The target was FlgN protein from Hathewaya.

Target sequence: MKEKLKDVLQREKGIFKELLGLLEEQHIFIVKNKSFDLESILEKIGDKNKEVAKIELERRSHLGDESMLDFVKRSEDEELELLYRDVKKLVYELKLQKETNETLVKQSLVFTNQLLNLLNPSKTNLKTYNSIGKVTR

Starting nanobody, numbered sequentially along the chain: QVQLVESGGGLVQPGRSLRLSCAASGYDISYRPMAWYRQAPGKQRELVASIIGEDRTDYADSVKGRFTISRDNGKNTVYLQMNSLKPEDTAVYYCNVEARNYWGQGTQVTVSS

Folding the sequences together gives this model.
């Protein structure tokens, strides 16, 4: 079991590194307003998330009801502990980058809605018109 | 703390080659967007090459076919192979982490007779 979990964690680490790269690519496309590239990157992120779900199910199948932390502690295996620590760091980085991307998308959507309202003031119940330049990255 | 350290610059004759290295620490470069920029005296810093994902690359038109960006994830290092160097390639070359806007200190490349 210990060697199977090391193999799973090593593969999971690789999958998470790839996903982090895709999320950082998504970040760049959001900031630079690259709409066509955003559609393509969403598909790649979706496919990678399927790989994450599959590897997470495999990891749980080896652990049953035991937590990964408890198994690592009782194993007293330095390699397994380092792999687990590396995976936890990647999970934290993934969470932060995902939250950053979500925030950037929300800010871009708010700006777009404000611009649309300025172009169609009759639909939005009389708003003060401002000249809003194109947002550049 | 993230650090990017460029090396491999120098003075070379036109037509020769140089290989630049960018060693990263505190940041795992695997699959993440990385780039080389350059700045000639009195000019704005310009994109030279970028690498994203496994090996998706893009180049400025002025260097396409002559320069190659690559990386070694095991060494956490990005490279720029510069072939057929021209005097207009003279600049300080900077390594950059695109998503985080981290920059190295740069390495001077001078192409002159």
């Amino acid at each position: 079991m210990k060697e199977k979990l090391k193999d799973v964690l090593q593969r999971e680490k690789g999958i998470f590194k790839e996903l982090l790269g895709l999320l950082e690519e998504q970040h760049i496309f959001i900031v630079k307003n690259k709409s066509f590239d955003l559609e393509s990157i969403l598909e790649k992120i979706g496919d990678k998330n399927k790989e994450v779900a599959k590897i997470e199910l495999e990891r749980r199948s080896h652990l049953g009801d035991e937590s990964m932390l408890d198994f690592v502690k009782r194993s007293e295996d330095e390699e397994l502990e380092l792999l687990y620590r590396d995976v936890k760091k990647l999970v934290y980085e993934l969470k932060l980058q995902k939250e950053t991307n979500e925030t950037l998308v929300k800010q871009s959507l708010v700006f777009t809605n404000q611009l649309l309202n300025l172009l169609n003031p009759s639909k939005t119940n009389l708003k003060t018109y401002n000249s809003i330049g194109k947002v550049t990255r | 703390q993230v650090q990017l350290v460029e090396s491999g610059g120098g003075l070379v004759q036109p037509g020769r080659s140089l290989r630049l290295s960018c060693a990263a620490s505190g940041y795992d470069i695997s699959y993440r967007p990385m780039a080389w920029y350059r700045q000639a005296p009195g000019k704005q810093r310009e994109l030279v090459a970028s690498i994203i994902g496994e090996d998706r690359t893009d180049y400025a038109d002025s260097v396409k076919g002559r320069f190659t960006i690559s990386r070694d994830n095991g060494k956490n290092t990005v490279y720029l192979q510069m072939n057929s160097l021209k005097p207009e390639d003279t600049a300080v070359y900077y390594c950059n982490v695109e998503a985080r806007n981290y920059w190295g200190q740069g390495t001077q490349v001078t192409v002159s007779s």

Nothing was measured: every structure and binding effect described here came from a structure prediction model.

Binding with S30Q and A99H was predicted to worsen sharply, and no reliable pose emerged. In the starting binder, Ser30 (CDR1) only grazed target Lys17, while Ala99 (CDR3) sat against target Glu24. A histidine ring may have been too large for that spot, though either substitution could have been responsible.

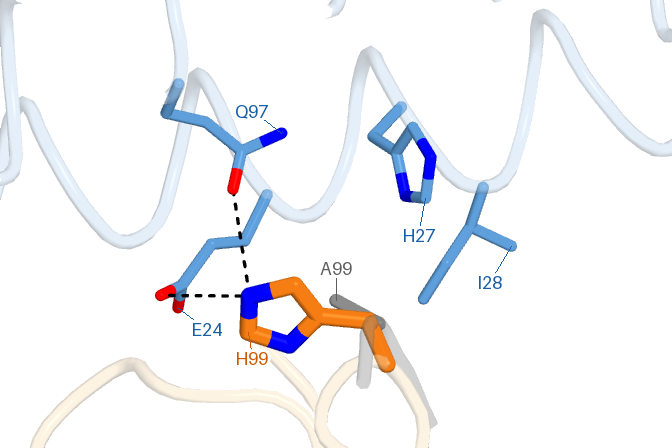
A99H near target Glu24, His27, Ile28 and Gln97, with the old side chain gray, the new one orange and target residues blue. These views use one predicted model apiece and draw its polar contacts as dashes; the text follows the consensus of the predictions, so the two can differ.

After Y27R and E98W, the predicted affinity was far lower, and the binder could not be placed with confidence. Its Tyr27 (CDR1) had hydrogen-bonded to target Glu24, and its Glu98 (CDR3) had touched target Ile28 and formed a salt bridge with Lys32. Tryptophan removed that charge and added considerable bulk.

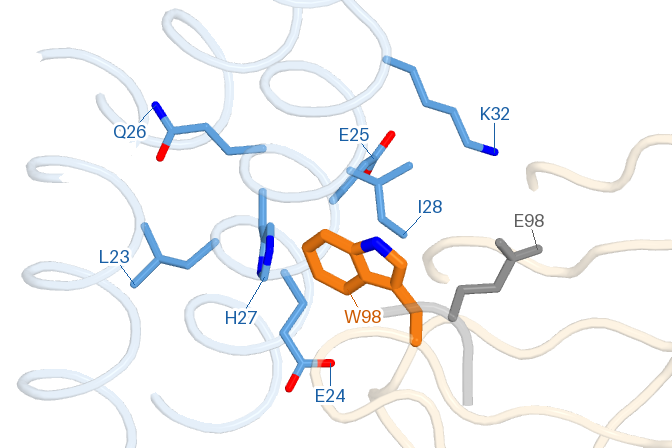
E98W near target Ile28 and Lys32, with the variant laid onto the earlier pose.

Carrying R56I and E98F, the binder was expected to attach far less firmly, again without a dependable pose. Its Arg56 (CDR2) had paired with target Glu25, although it also lay near the like-charged Lys44. The variant removed the charged groups behind both this salt bridge and that of Glu98, which may have been too much at once.

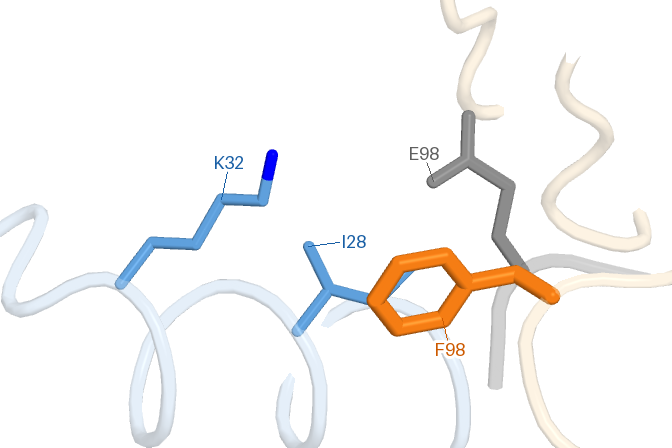
E98F near target Ile28 and Lys32.

Given Y27D and R32Y, the binder was predicted to bind much worse, and its placement was uncertain. Its Arg32 (CDR1) had packed against target Leu20 and Glu24 and formed salt bridges with Glu24 and Glu93. Tyrosine could not supply that positive charge, and Asp27 probably brought an unwelcome negative one toward the same acidic patch.

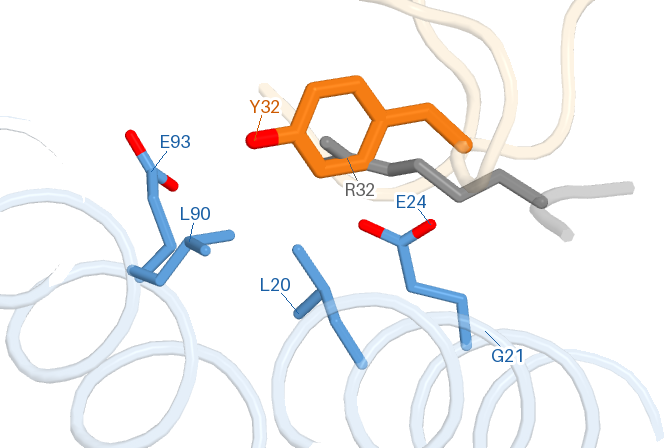
R32Y near target Leu20, Glu24 and Glu93.

Relative to the running best, still the starting design, R32H and A99Y made a far poorer binder in the model, with no trustworthy pose. Histidine, shorter than arginine and mostly neutral, was unlikely to bridge target Glu24 and Glu93. Tyr99 also put a ring where only a methyl group had been.

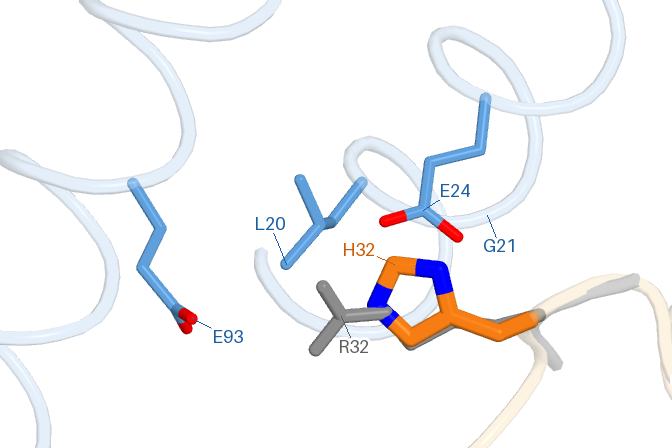
R32H near target Leu20, Glu24 and Glu93, with the variant laid onto the earlier pose.

Binding with S30K and R100Y was predicted to worsen. The binder's Lys30 found no lasting partner. In CDR3, Tyr100 packed on target Glu24 and hydrogen-bonded to it and to Gln97, but Arg100's salt bridge to Glu24 was gone, as was Tyr27's hydrogen bond. Neutral contacts seemed a poor substitute for charge here.

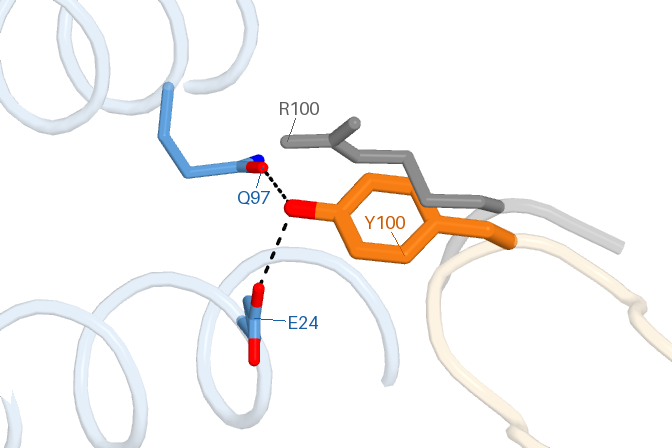
R100Y near target Glu24 and Gln97.

After Y31F and I52Y, the predicted affinity was higher. The binder's Phe31 (CDR1) kept the packing on target Lys17 and Glu18, without the hydrogen bond to Glu18. In CDR2, Ile52 had touched only target Glu25, whereas Tyr52 also reached Phe29, and the neighboring Gly53 backbone gained a hydrogen bond to Glu25. These gains apparently outweighed the loss of Tyr27's hydrogen bond and Arg32's packing, both at target Glu24. The variant became the running best.

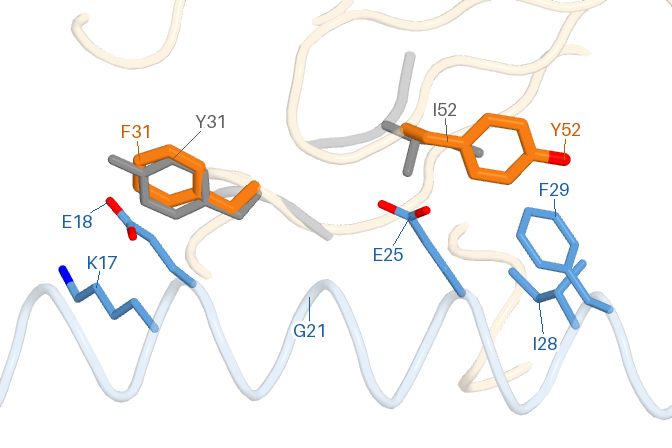
Y31F and I52Y near target Lys17, Glu18, Glu25 and Phe29.

Carrying D28E and P33L, the binder was expected to attach much less firmly, and no convincing pose was found. In CDR1, Asp28 had formed a salt bridge with target Lys17, and Pro33 had nestled against target Glu24, Glu25 and Ile28. Glutamate preserved the charge, so losing the compact, rigid proline seemed the likelier cause.

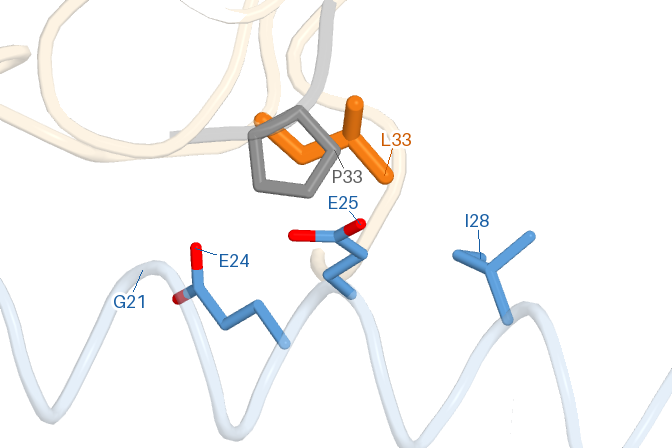
P33L near target Glu24, Glu25 and Ile28.

Given Y27I and E98M, the binder was predicted to bind better. Its Tyr27 had by then been only brushing target Glu24, and Ile27 made no stable contact. Met98 stayed against target Ile28 without the salt bridge to Lys32, while Arg32 lost its packing on target Leu20. No new contact explained the gain, although a flexible, nonpolar methionine plausibly suited Ile28. Both substitutions were carried forward.

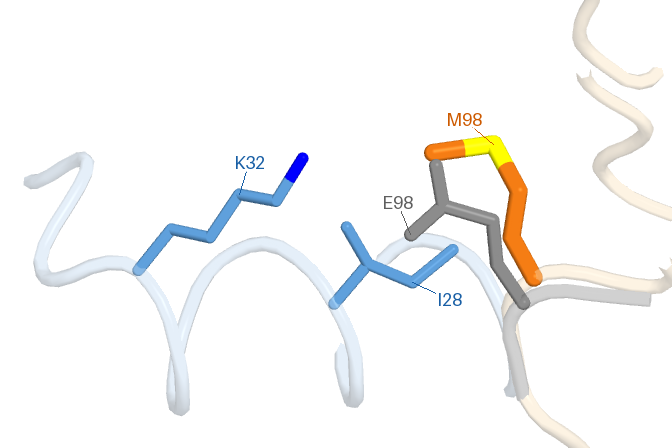
E98M near target Ile28 and Lys32.

Relative to the running best, S30E and Y52W made a better binder in the model. The binder's Glu30 packed on target Lys17 and formed a salt bridge with it, where serine had hardly reached. Trp52 kept target Glu25 and Phe29 and extended its larger ring onto Ile28. Either the charge pairing or the wider hydrophobic coverage could have helped, and this variant became the running best.

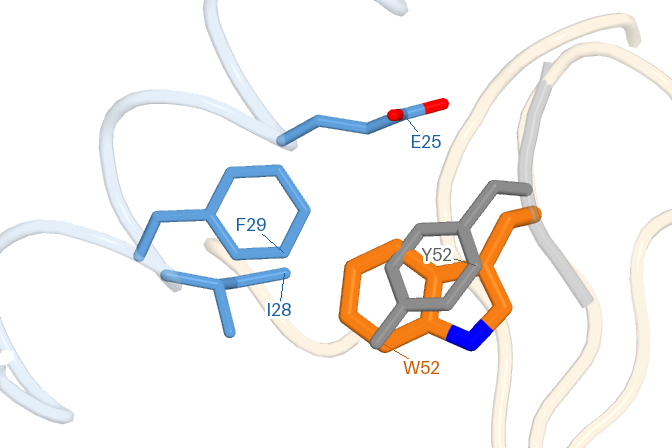
Y52W near target Glu25, Ile28 and Phe29.

Binding with F31H and R32E was predicted to worsen greatly, leaving no credible pose. The binder's Phe31 had rested on target Lys17 and Glu18, and histidine offered a smaller, more polar ring. Probably more damaging, Glu32 put a negative charge where arginine had paired with target Glu24 and Glu93.

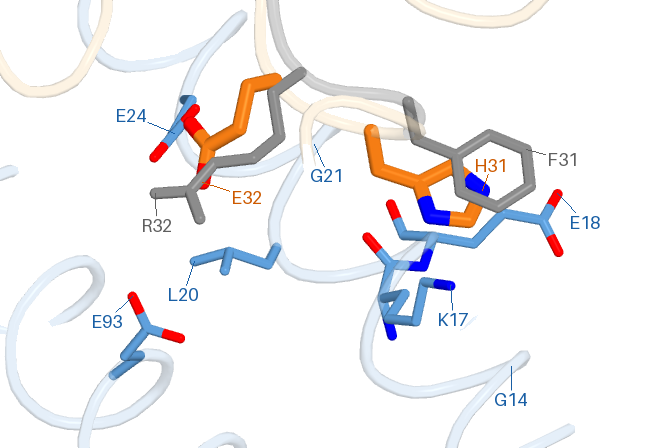
F31H and R32E near target Lys17, Glu18, Glu24 and Glu93, with the variant laid onto the earlier pose.

After F31I and E54Q, the predicted affinity was far lower. The binder's Ile31 still packed on target Lys17 and Glu18, but Glu30 no longer packed on Lys17. In CDR2, Glu54 had lightly touched target Lys44, and Gln54 made no consistent contact. These small shifts did not account for so large a drop.

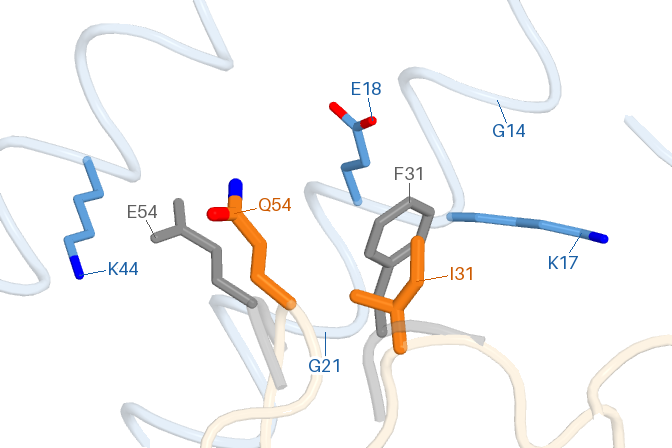
F31I and E54Q near target Lys17, Glu18 and Lys44.

Carrying W52T and M98E, the binder was expected to attach less firmly. Its Thr52 touched only target Glu25, giving up Ile28 and Phe29. Gly53's hydrogen bond and Arg32's packing on target Glu24 also disappeared. Glu98 regained its salt bridge to target Lys32, and Arg56 paired with target Glu25 while approaching the like-charged Lys44. The restored salt bridges apparently did not make up for the lost packing.

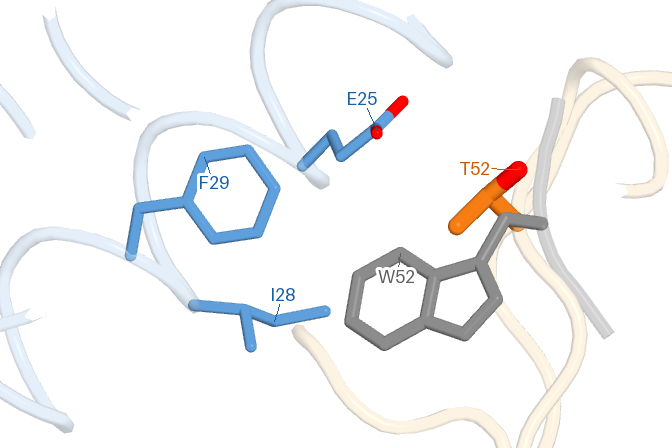
W52T near target Glu25, Ile28 and Phe29.

Given P33N and M98F, the binder was predicted to bind far worse, with its position unresolved. Its Pro33 and Met98 had both lain against target Ile28. A polar asparagine and a stiff aromatic ring may each have fitted that nonpolar side chain poorly.

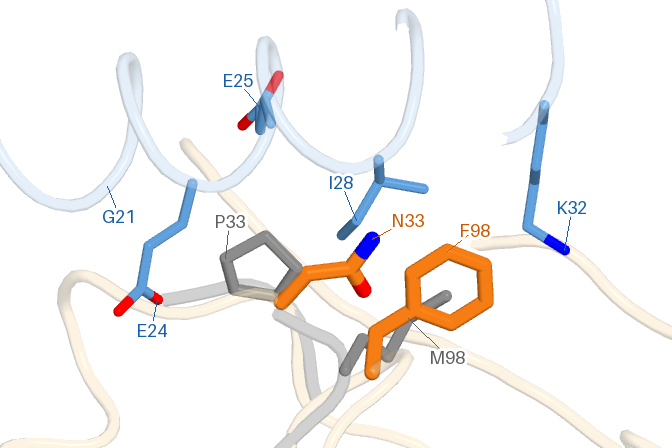
P33N and M98F near target Glu24, Glu25, Ile28 and Lys32, with the variant laid onto the earlier pose.

Relative to the running best, F31Y and W52T made a poorer binder in the model. The binder's Tyr31 packed much as phenylalanine had, while Thr52 again reached only target Glu25. Gly53's hydrogen bond was lost, along with Arg32's packing on target Glu24 and Ala99's on target Ile28. The binder's Glu54 touched target Lys44 but neared the like-charged Glu25. The losses shared by both Thr52 variants suggested that the large ring helped seat CDR2.

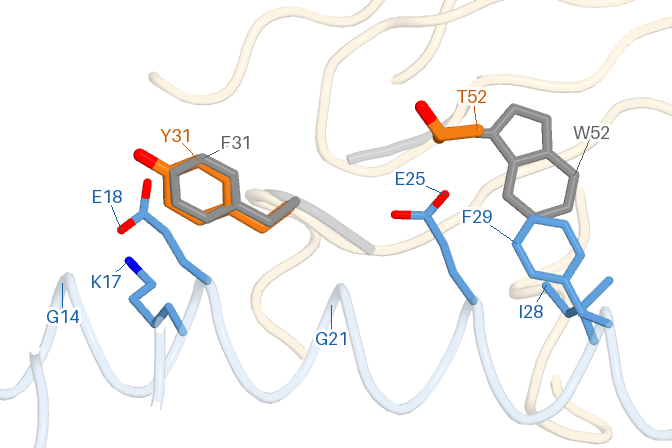
F31Y and W52T near target Lys17, Glu18, Glu25, Ile28 and Phe29.

Binding with R32E and P33R was predicted to worsen severely, and the binder took a different pose. Its Glu32 left target Leu20, Glu24 and Glu93 and only skimmed Tyr92 and Leu96. Its Arg33 packed on target His27 and Leu96 and hydrogen-bonded to Gln97. Moving the arginine one position along did not preserve the original salt bridges.

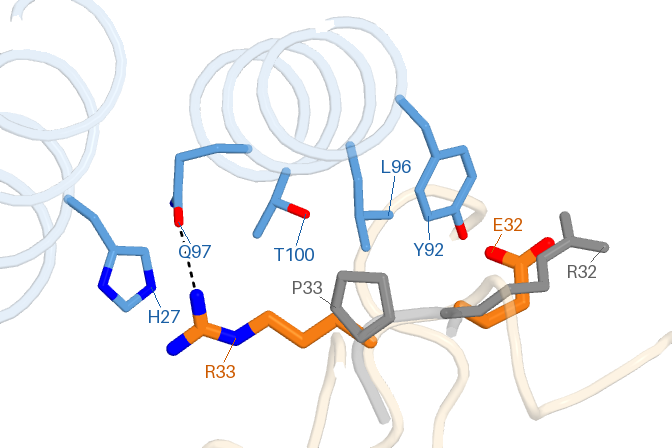
P33R and R32E near target His27, Tyr92, Leu96 and Gln97, with the old binder laid onto the new pose.

The best design overall carried Y27I, S30E, Y31F, I52W and E98M. It was predicted to bind far better than the start, with a confidently modelled interface.

Final sequence: QVQLVESGGGLVQPGRSLRLSCAASGIDIEFRPMAWYRQAPGKQRELVASIWGEDRTDYADSVKGRFTISRDNGKNTVYLQMNSLKPEDTAVYYCNVMARNYWGQGTQVTVSS

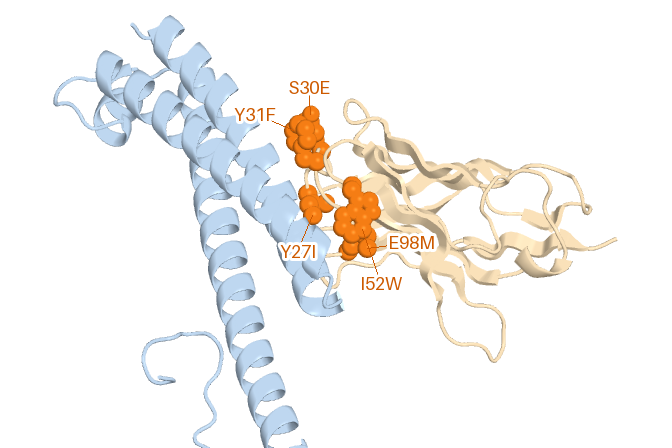
The final complex, with the target pale blue, the binder pale orange and side chains that differ from the start as orange spheres.

The predictions favored a binder that matched the charges on this helical surface and covered its hydrophobic patch. Binder Arg32 and Arg100 paired with target Glu24 and Glu93, while acidic side chains at binder positions 28 and 30 met target Lys17. Phe31 lay across target Lys17 and Glu18. A large aromatic at binder position 52, ideally tryptophan, covered target Glu25, Ile28 and Phe29, with the Gly53 backbone bonding to Glu25. Compact Pro33, small Ala99 and flexible Met98 completed the packing around target Ile28, and the Ala99 backbone hydrogen-bonded to target His27.

The predictions disfavored replacing Arg32, Pro33 or Arg100, shrinking position 52, and putting rings at 98 or 99. The hydrogen bonds from binder Tyr27 and Tyr31 and the salt bridge to target Lys32 appeared dispensable. Because every variant carried two substitutions, these preferences remained inferences from paired changes.